Engineer: Which surface does the binder cover? The target is the UPF0291 protein Thexy_0284, from Clostridia.

Target sequence: MITKEMIDRINYLYHKSKNEGLTDEEKIEQSKLRMEYVKEIRQRVKQQLDSIKFVDEDNCHDDCCHHHHHH

Starting binder, a 94-residue minibinder: SKKRRLEMEKPLTVKHIDDEGRRFLIIQLEKKSQDKDNNLRLRLRFIIRVRDPDGEPYERVEETDILIRDASHLTHEALLNIIEANLIKVLMNQ

In silico complex, binder last:
């Protein structure tokens, strides 16, 4: 779950890294928080994937053809 | 022989916005092409926006094309893994 506290900490570490640099412990914390964020975002992407359809365009295999009605 | 086509009514858009209206991440996935040899080209776009009261605001756009040769075995899980891998790359370079 993405919380305000997690976002605030991510933003804080980002700005510190640009202005002062991070300690080794802070680099580890930054990586961990970013991966937790990615994990949550992955779930949100997963929830939207139903809008993407895969259509098999090959020939009819068994019962979807309407061959017998032509002439 | 089977030929699997990816169909999208509109580009996939995933947004994460914090509770203070600061937009943090937008993910967009768009089908660019799929040729008759089943080569699929997708465009993946990440928009990262930060508006902190005490920090300098910025917006960053990362965009890449994903070429999938022979999409006959492509699944939602494979797409999800591709998006995740690229998101990790983008966020670790932030």
């Amino acid at each position: 779950m993405i919380t305000k506290e997690m976002i605030d900490r991510i933003n804080y570490l980002y700005h510190k890294s640009k202005n002062e640099g991070l300690t080794d412990e802070e680099k580890i914390e930054q990586s961990k928080l970013r991966m937790e964020y990615v994990k949550e975002i992955r779930q949100r992407v997963k929830q939207q994937l139903d809008s993407i359809k895969f259509v098999d365009e090959d020939n009819c295999h068994d019962d979807c053809c309407h061959h017998h009605h032509h002439h | 022989s089977k030929k699997r086509r990816l169909e999208m009514e509109k580009p996939l858009t995933v947004k994460h916005i914090d509770d203070e209206g600061r937009r943090f991440l937008i993910i967009q996935l768009e089908k660019k092409s799929q040729d008759k040899d089943n080569n699929l080209r997708l465009r993946l776009r990440f928009i990262i926006r930060v508006r902190d009261p005490d920090g300098e605001p910025y917006e960053r756009v990362e965009e890449t094309d994903i070429l999938i040769r022979d999409a006959s075995h492509l699944t939602h899980e494979a797409l999800l893994n591709i998006i995740e891998a690229n998101l990790i790359k983008v966020l670790m370079n932030q």

Analyst: It covers a mostly helical face and the strand that follows. The binder's helix lies along the target's Val38, Ile41, Arg42, Val45 and Leu49, while its first strand pairs with the target's Lys53 to Val55. Other binder strands and loops reach the target's first helix, around Tyr14. All structures and outcomes here are computed from modelled interfaces, not measured.

Engineer: Would swapping valine 14 to arginine and leucine 74 to isoleucine make the binder better?

Analyst: Probably not; it looks worse. Binder Val14 nestles against the target's Arg44, Val45 and Gln48, whereas arginine keeps only Gln48. Ile74 still meets target Phe54. A long, charged side chain may fit poorly beside Arg44, though the swaps aren't tested separately.

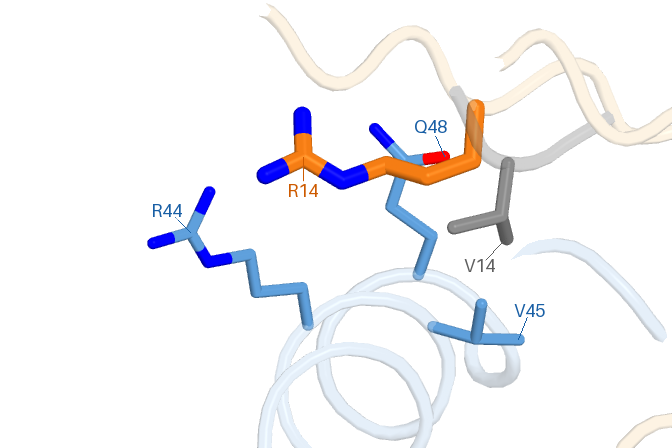
Valine 14 to arginine near target Arg44, Val45 and Gln48, with the old side chain gray, the new one orange and target residues blue. These views use one predicted model apiece and draw its polar contacts as dashes; the text goes by what most predictions agree on, which may be fewer bonds.

Engineer: Briefly: methionine 8 to tyrosine, lysine 15 to glutamate, and binding?

Analyst: The pair is predicted to impair it. Tyr8 touches target Ile52 as methionine does, and binder position 15 only grazes target Arg44 either way. Contacts shift elsewhere, but none clearly explains the decline.

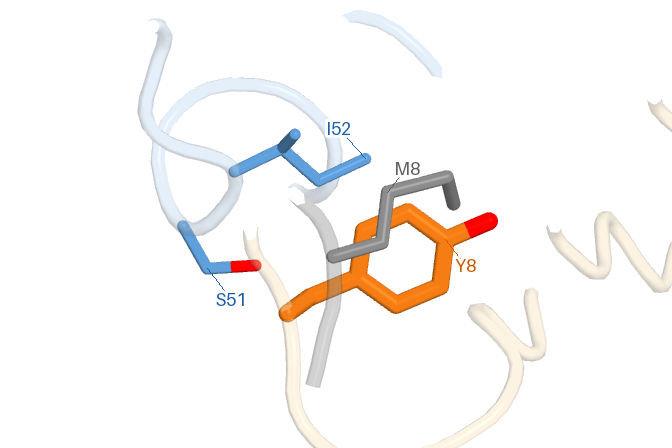
Methionine 8 to tyrosine, with target Ser51 and Ile52.

Engineer: Were the binder to carry glutamate 56 to serine, how would it fare?

Analyst: Likely on par with the working design, which remains the starting one. Neither side chain in this binder loop makes steady contact with the target.

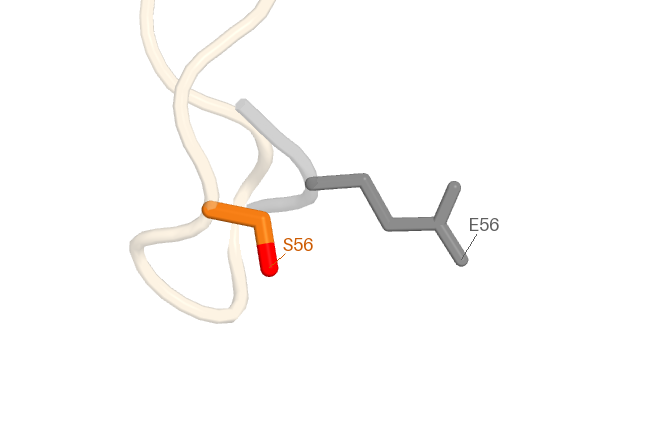
Glutamate 56 to serine, with the old binder laid onto the new pose and no target residue close enough to draw.

Engineer: Would tyrosine 58 to phenylalanine with leucine 80 to methionine help?

Analyst: Probably not; the prediction is worse. Phe58 loses the tyrosine's contact with target Tyr14, while Met80 keeps the leucine's target neighbours, Arg42, Val45, Lys46 and Leu49. This step can't assign the cost to either swap.

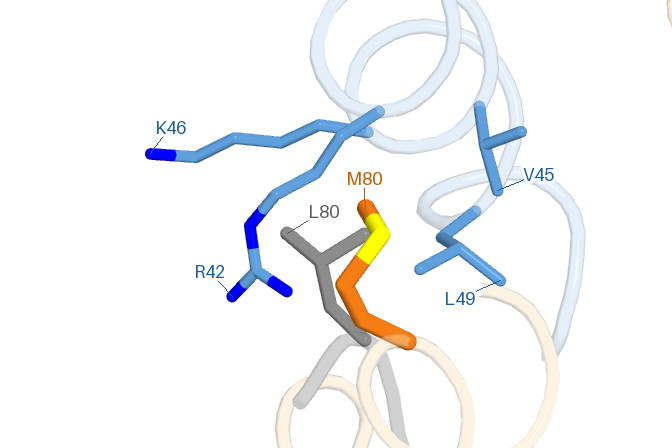
Leucine 80 to methionine, with target Arg42, Val45, Lys46 and Leu49.

Engineer: What does leucine 80 to tyrosine do to binding?

Analyst: It is predicted to impair it severely. Tyrosine gains a hydrogen bond to target Asp50 but leaves the target's Arg42 and Val45. I infer that the ring is too bulky for the leucine's niche between the helices, and the polar bond doesn't compensate.

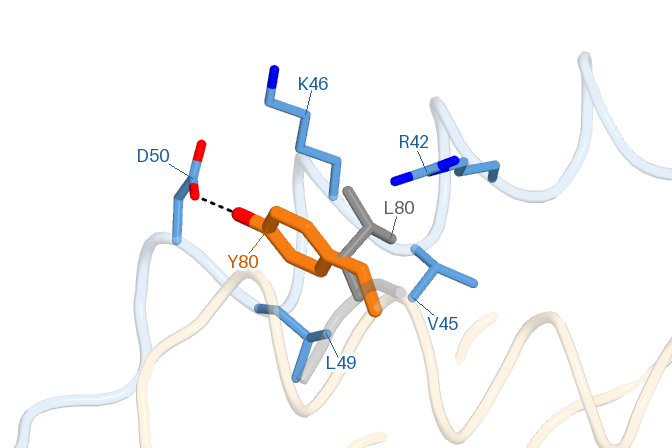
Leucine 80 to tyrosine, with target Arg42, Val45, Lys46, Leu49 and Asp50.

Engineer: How would the binder fare with leucine 6 to tyrosine and asparagine 81 to arginine?

Analyst: Likely worse than the working design. Tyr6 retains the target's Ile52 and Phe54, but Arg81 loses the asparagine's hydrogen bond to target Arg42. Putting a positive charge near that arginine may be unfavorable, though either swap could contribute.

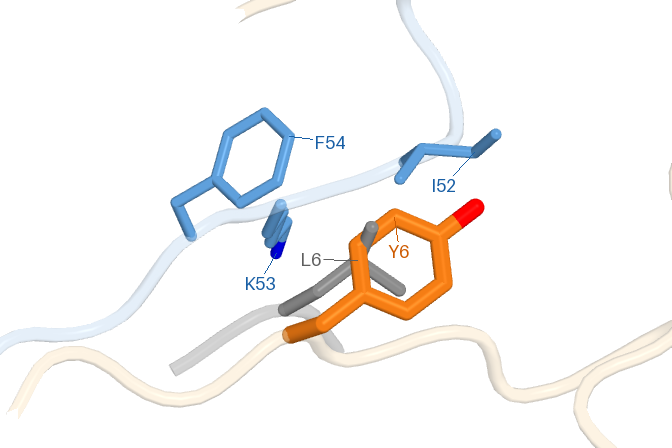
Leucine 6 to tyrosine, with target Ile52, Lys53 and Phe54.

Engineer: Would lysine 3 to glutamine and leucine 12 to tyrosine improve it?

Analyst: Probably not; it looks unchanged. Binder position 3 bonds to target Glu57 through its backbone, which glutamine preserves. Tyr12 keeps the target's Gln48 and Ile52, adds Leu49 and hydrogen-bonds to Val45's backbone, yet the extra contact brings the pair no predicted gain.

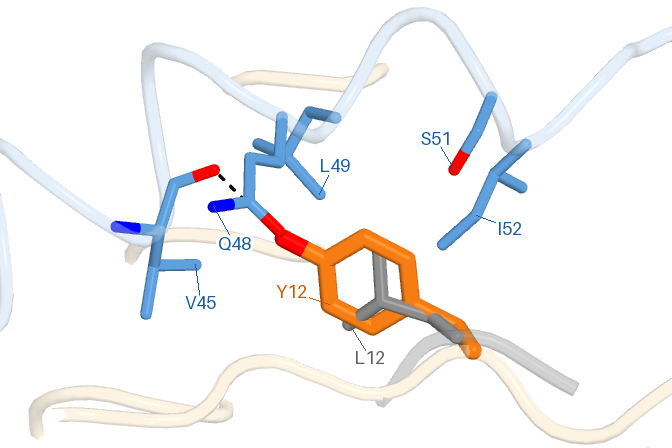
Leucine 12 to tyrosine, with target Val45, Gln48, Leu49, Ser51 and Ile52.

Engineer: And the effect of glutamate 7 to histidine with glutamate 77 to methionine?

Analyst: None is predicted. His7 keeps the backbone pairing with target Lys53 but loses touch with target Val55. Met77 gives up a salt bridge to target Arg42, which suggests that this bridge is dispensable.

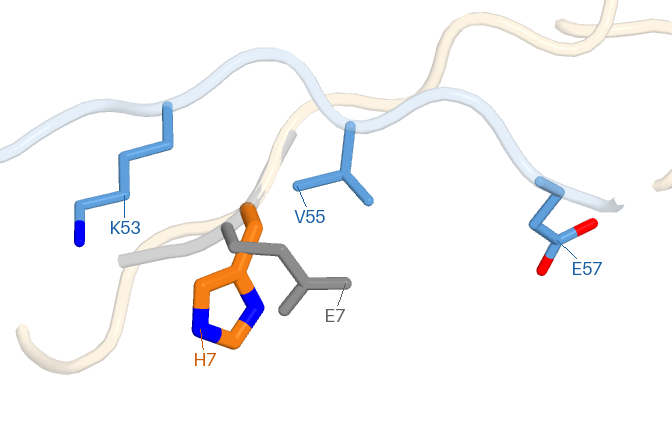
Glutamate 7 to histidine, with target Lys53, Val55 and Glu57.

Engineer: Suppose it carries leucine 74 to aspartate and glutamate 84 to glutamine?

Analyst: It likely fares worse than the working design. Asp74 abandons target Phe54, and Gln84 turns a salt bridge with target Arg42 into a hydrogen bond. Losing either the hydrophobic cover or the charge pairing could account for it.

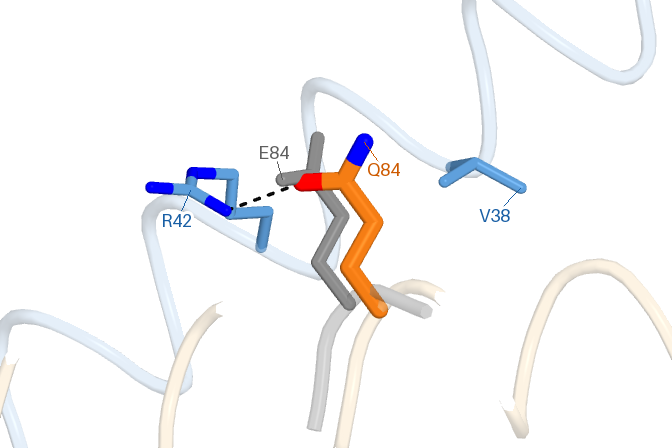
Glutamate 84 to glutamine, with target Val38 and Arg42.

Engineer: Would glutamate 77 to phenylalanine plus leucine 80 to methionine be an improvement?

Analyst: Probably not; it looks worse. Phe77 forfeits the salt bridge to target Arg42, and this time Met80 loses target Val45. Losing that bridge was tolerated earlier, and both designs with Met80 decline, so I suspect the methionine, although it is never tested alone.

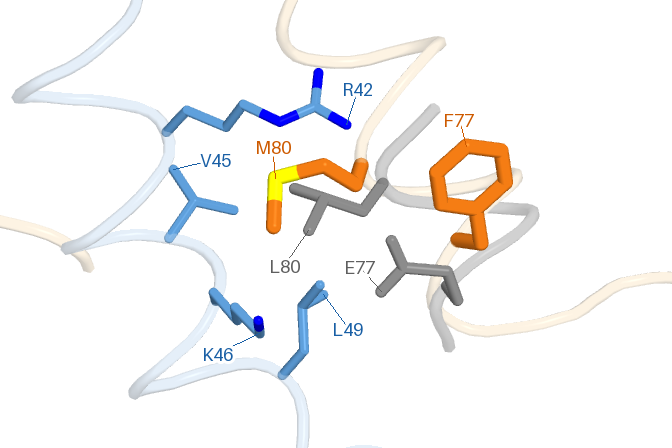
Leucine 80 to methionine and glutamate 77 to phenylalanine, with target Arg42, Val45, Lys46 and Leu49.

Engineer: In short, leucine 74 to phenylalanine and binding?

Analyst: No effect is expected. Both side chains rest against target Phe54, so this binder loop seems to accept either hydrophobic shape.

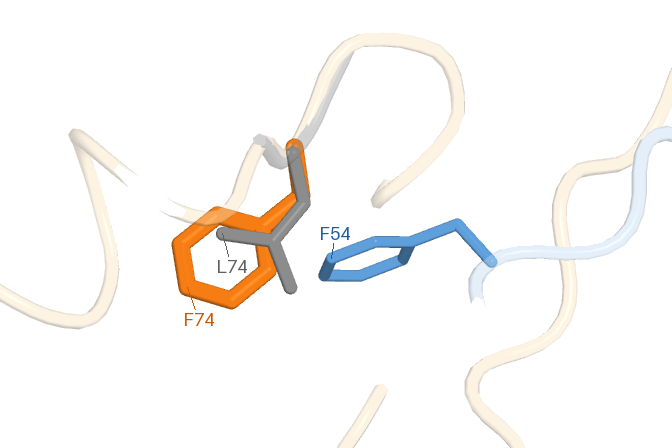
Leucine 74 to phenylalanine, with target Phe54.

Engineer: Where would leucine 6 to isoleucine leave the binder?

Analyst: Likely level with the working design. On the binder's first strand, isoleucine keeps target Phe54 and lets go of target Ile52, apparently at little cost.

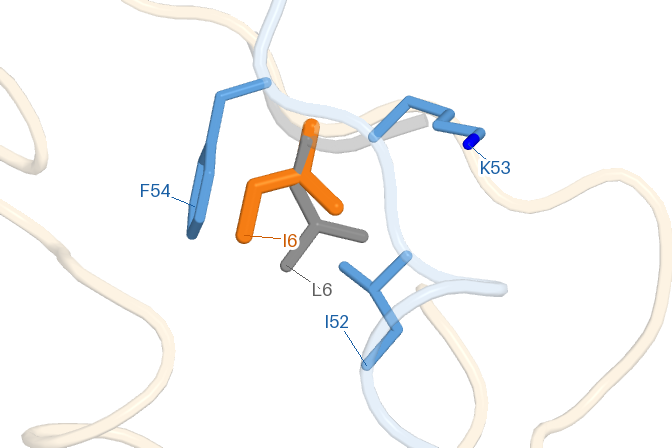
Leucine 6 to isoleucine, with target Ile52, Lys53 and Phe54.

Engineer: Would tyrosine 58 to glycine make it better?

Analyst: Probably not; it looks about the same. Glycine removes the contact with target Tyr14, so the binder's ring seems to contribute little. That also points toward Met80 in the earlier pairing with Phe58.

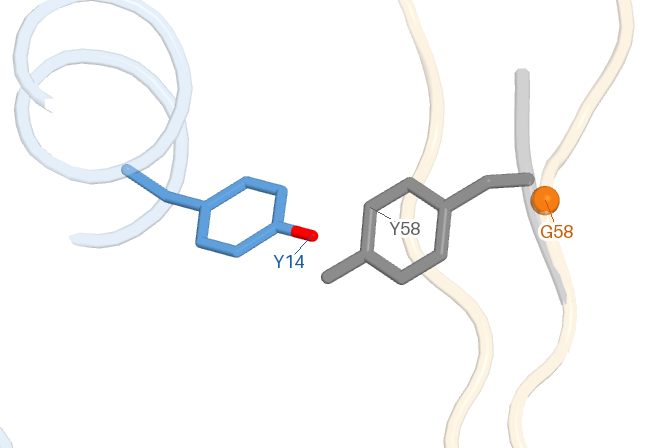
Tyrosine 58 to glycine, with target Tyr14.

Engineer: What does threonine 75 to asparagine do?

Analyst: It has no predicted effect on binding. Both residues sit in the loop before the binder's helix and only brush target Phe54.

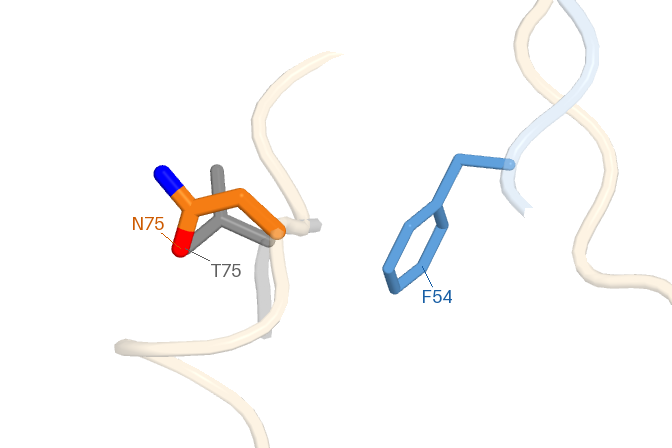
Threonine 75 to asparagine, with target Phe54.

Engineer: Were it to carry tyrosine 58 to glutamate, how would it compare?

Analyst: Likely better, and this becomes the working design. Glutamate replaces the ring's contact with a hydrogen bond to target Tyr14, and binder Arg23 now meets target Tyr37. Since glycine changes little, the gain plausibly comes from what the carboxylate adds.

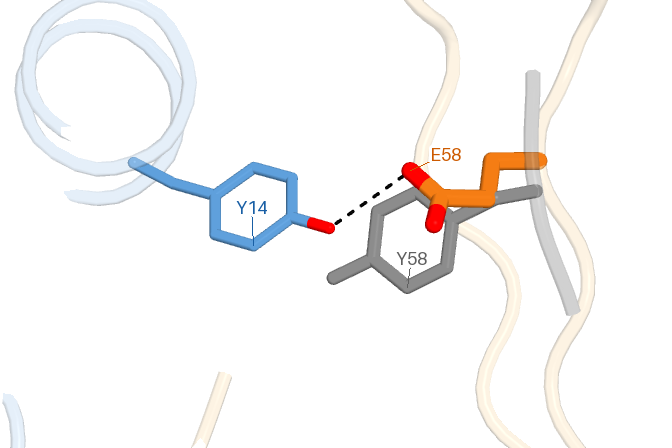
Tyrosine 58 to glutamate, with target Tyr14.

Engineer: With Glu58 in place, would serine 1 to methionine and leucine 80 to aspartate help?

Analyst: Probably not; it looks worse. Binder position 1 has little target contact either way. Asp80 loses target Val45, and binder Glu77 loses its bridge to target Arg42. A short, charged side chain in the leucine's niche is the likelier cause, though it isn't isolated.

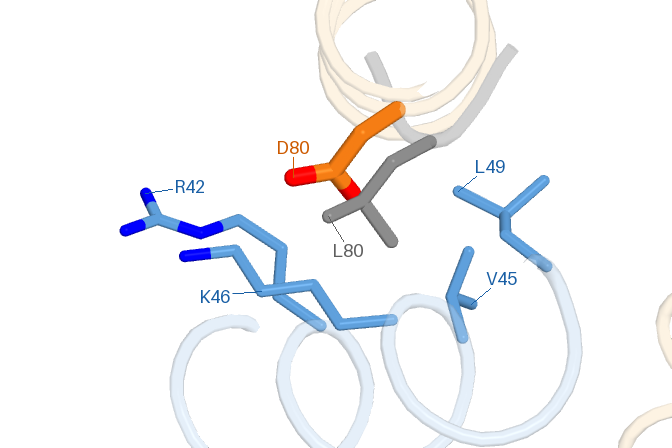
Leucine 80 to aspartate, with target Arg42, Val45, Lys46 and Leu49.

Engineer: Briefly: arginine 23 to leucine and binding?

Analyst: No effect is predicted. The arginine leans on the target's Ile7 and Tyr37, while leucine makes no lasting contact. That argues against Arg23 being the source of the gain with Glu58.

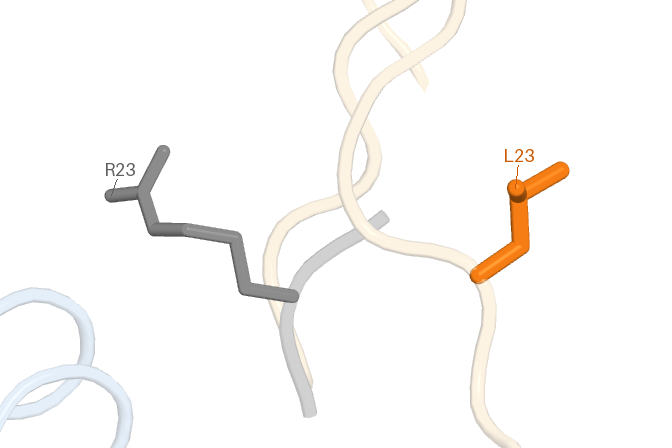
Arginine 23 to leucine, with the old binder laid onto the new pose and no target residue near enough to show.

Engineer: How would the binder do with histidine 76 to lysine?

Analyst: Likely on par with the working design. From the start of the binder's helix, lysine still lies against the target's Leu49 and Phe54. It keeps the hydrogen bond to target Ile52's backbone and loses the one to Leu49's, so it seems an adequate substitute donor.

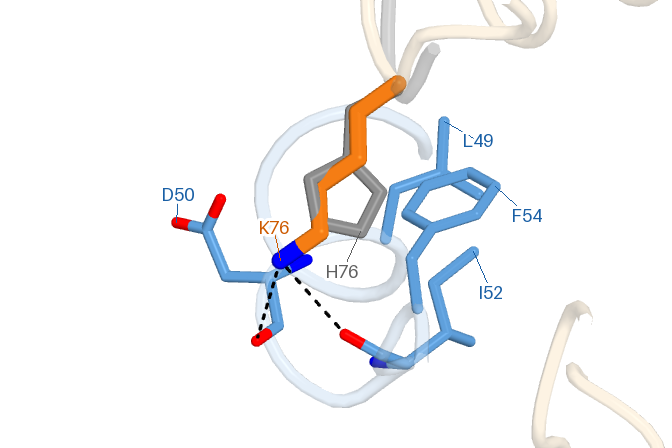
Histidine 76 to lysine, with target Leu49, Asp50, Ile52 and Phe54.

Engineer: Would glutamate 7 to tryptophan and leucine 91 to methionine make the binder better?

Analyst: Probably, yes, and both join the working design. Trp7 keeps the strand pairing and spreads over target Lys53 as well as Val55. Met91 keeps the target's Arg34 and Tyr37 and adds Val38. Broader nonpolar contact may explain the gain, but neither swap can take sole credit. Binder Glu58 also pairs with target Lys18, though it does so in the neutral Lys76 step too.

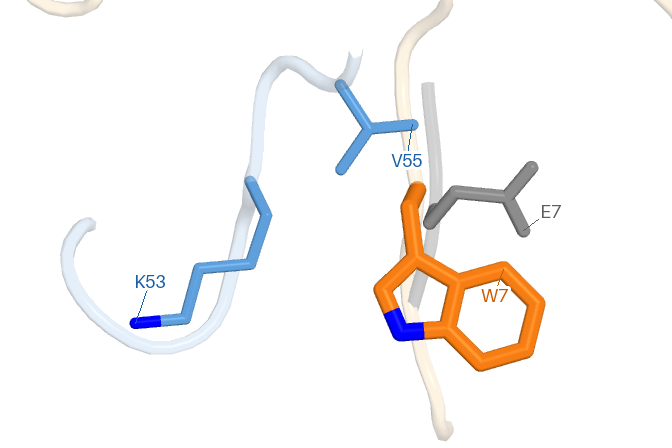
Glutamate 7 to tryptophan, with target Lys53 and Val55.

Engineer: Which design comes out best overall?

Analyst: The one carrying tyrosine 58 to glutamate, glutamate 7 to tryptophan and leucine 91 to methionine. It is predicted to bind far better than the start, with a confidently modelled interface.

Final binder: SKKRRLWMEKPLTVKHIDDEGRRFLIIQLEKKSQDKDNNLRLRLRFIIRVRDPDGEPEERVEETDILIRDASHLTHEALLNIIEANLIKVMMNQ

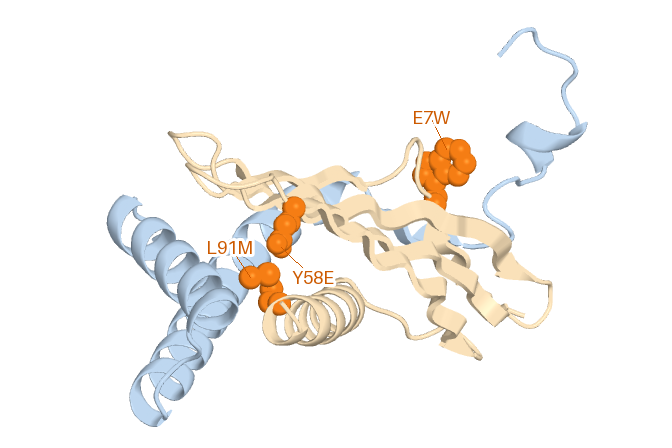
The whole final complex, with the target pale blue, the binder pale orange and side chains that differ from the start as orange spheres.

Engineer: So what does this target want from a binder?

Analyst: The predictions favor a hydrophobic helix face along the target's Val38 to Leu49. Binder Leu80 has the strongest support, since every design replacing it fares worse. Binder Ile83, Leu87 and Ile88 continue that face, and His16 reaches target Tyr37, but these are untested. Target Arg42 seems best met by binder Asn81 and Glu84, and the patch around target Val45 by binder Val14, though that evidence comes from paired swaps.

At the target's strand, they favor backbone pairing, with hydrophobic binder residues at 6 and 74 covering target Phe54. Binder Trp7 and Met91 are favored together, and Glu58 supplies a hydrogen-bond acceptor for target Tyr14. Binder positions 23, 56, 75 and 76 tolerate the swaps tried.

Above all, avoid tyrosine at binder position 80, and be wary of methionine or aspartate there, arginine at 14 or 81, and aspartate at 74. Extra contacts alone don't guarantee better predicted binding.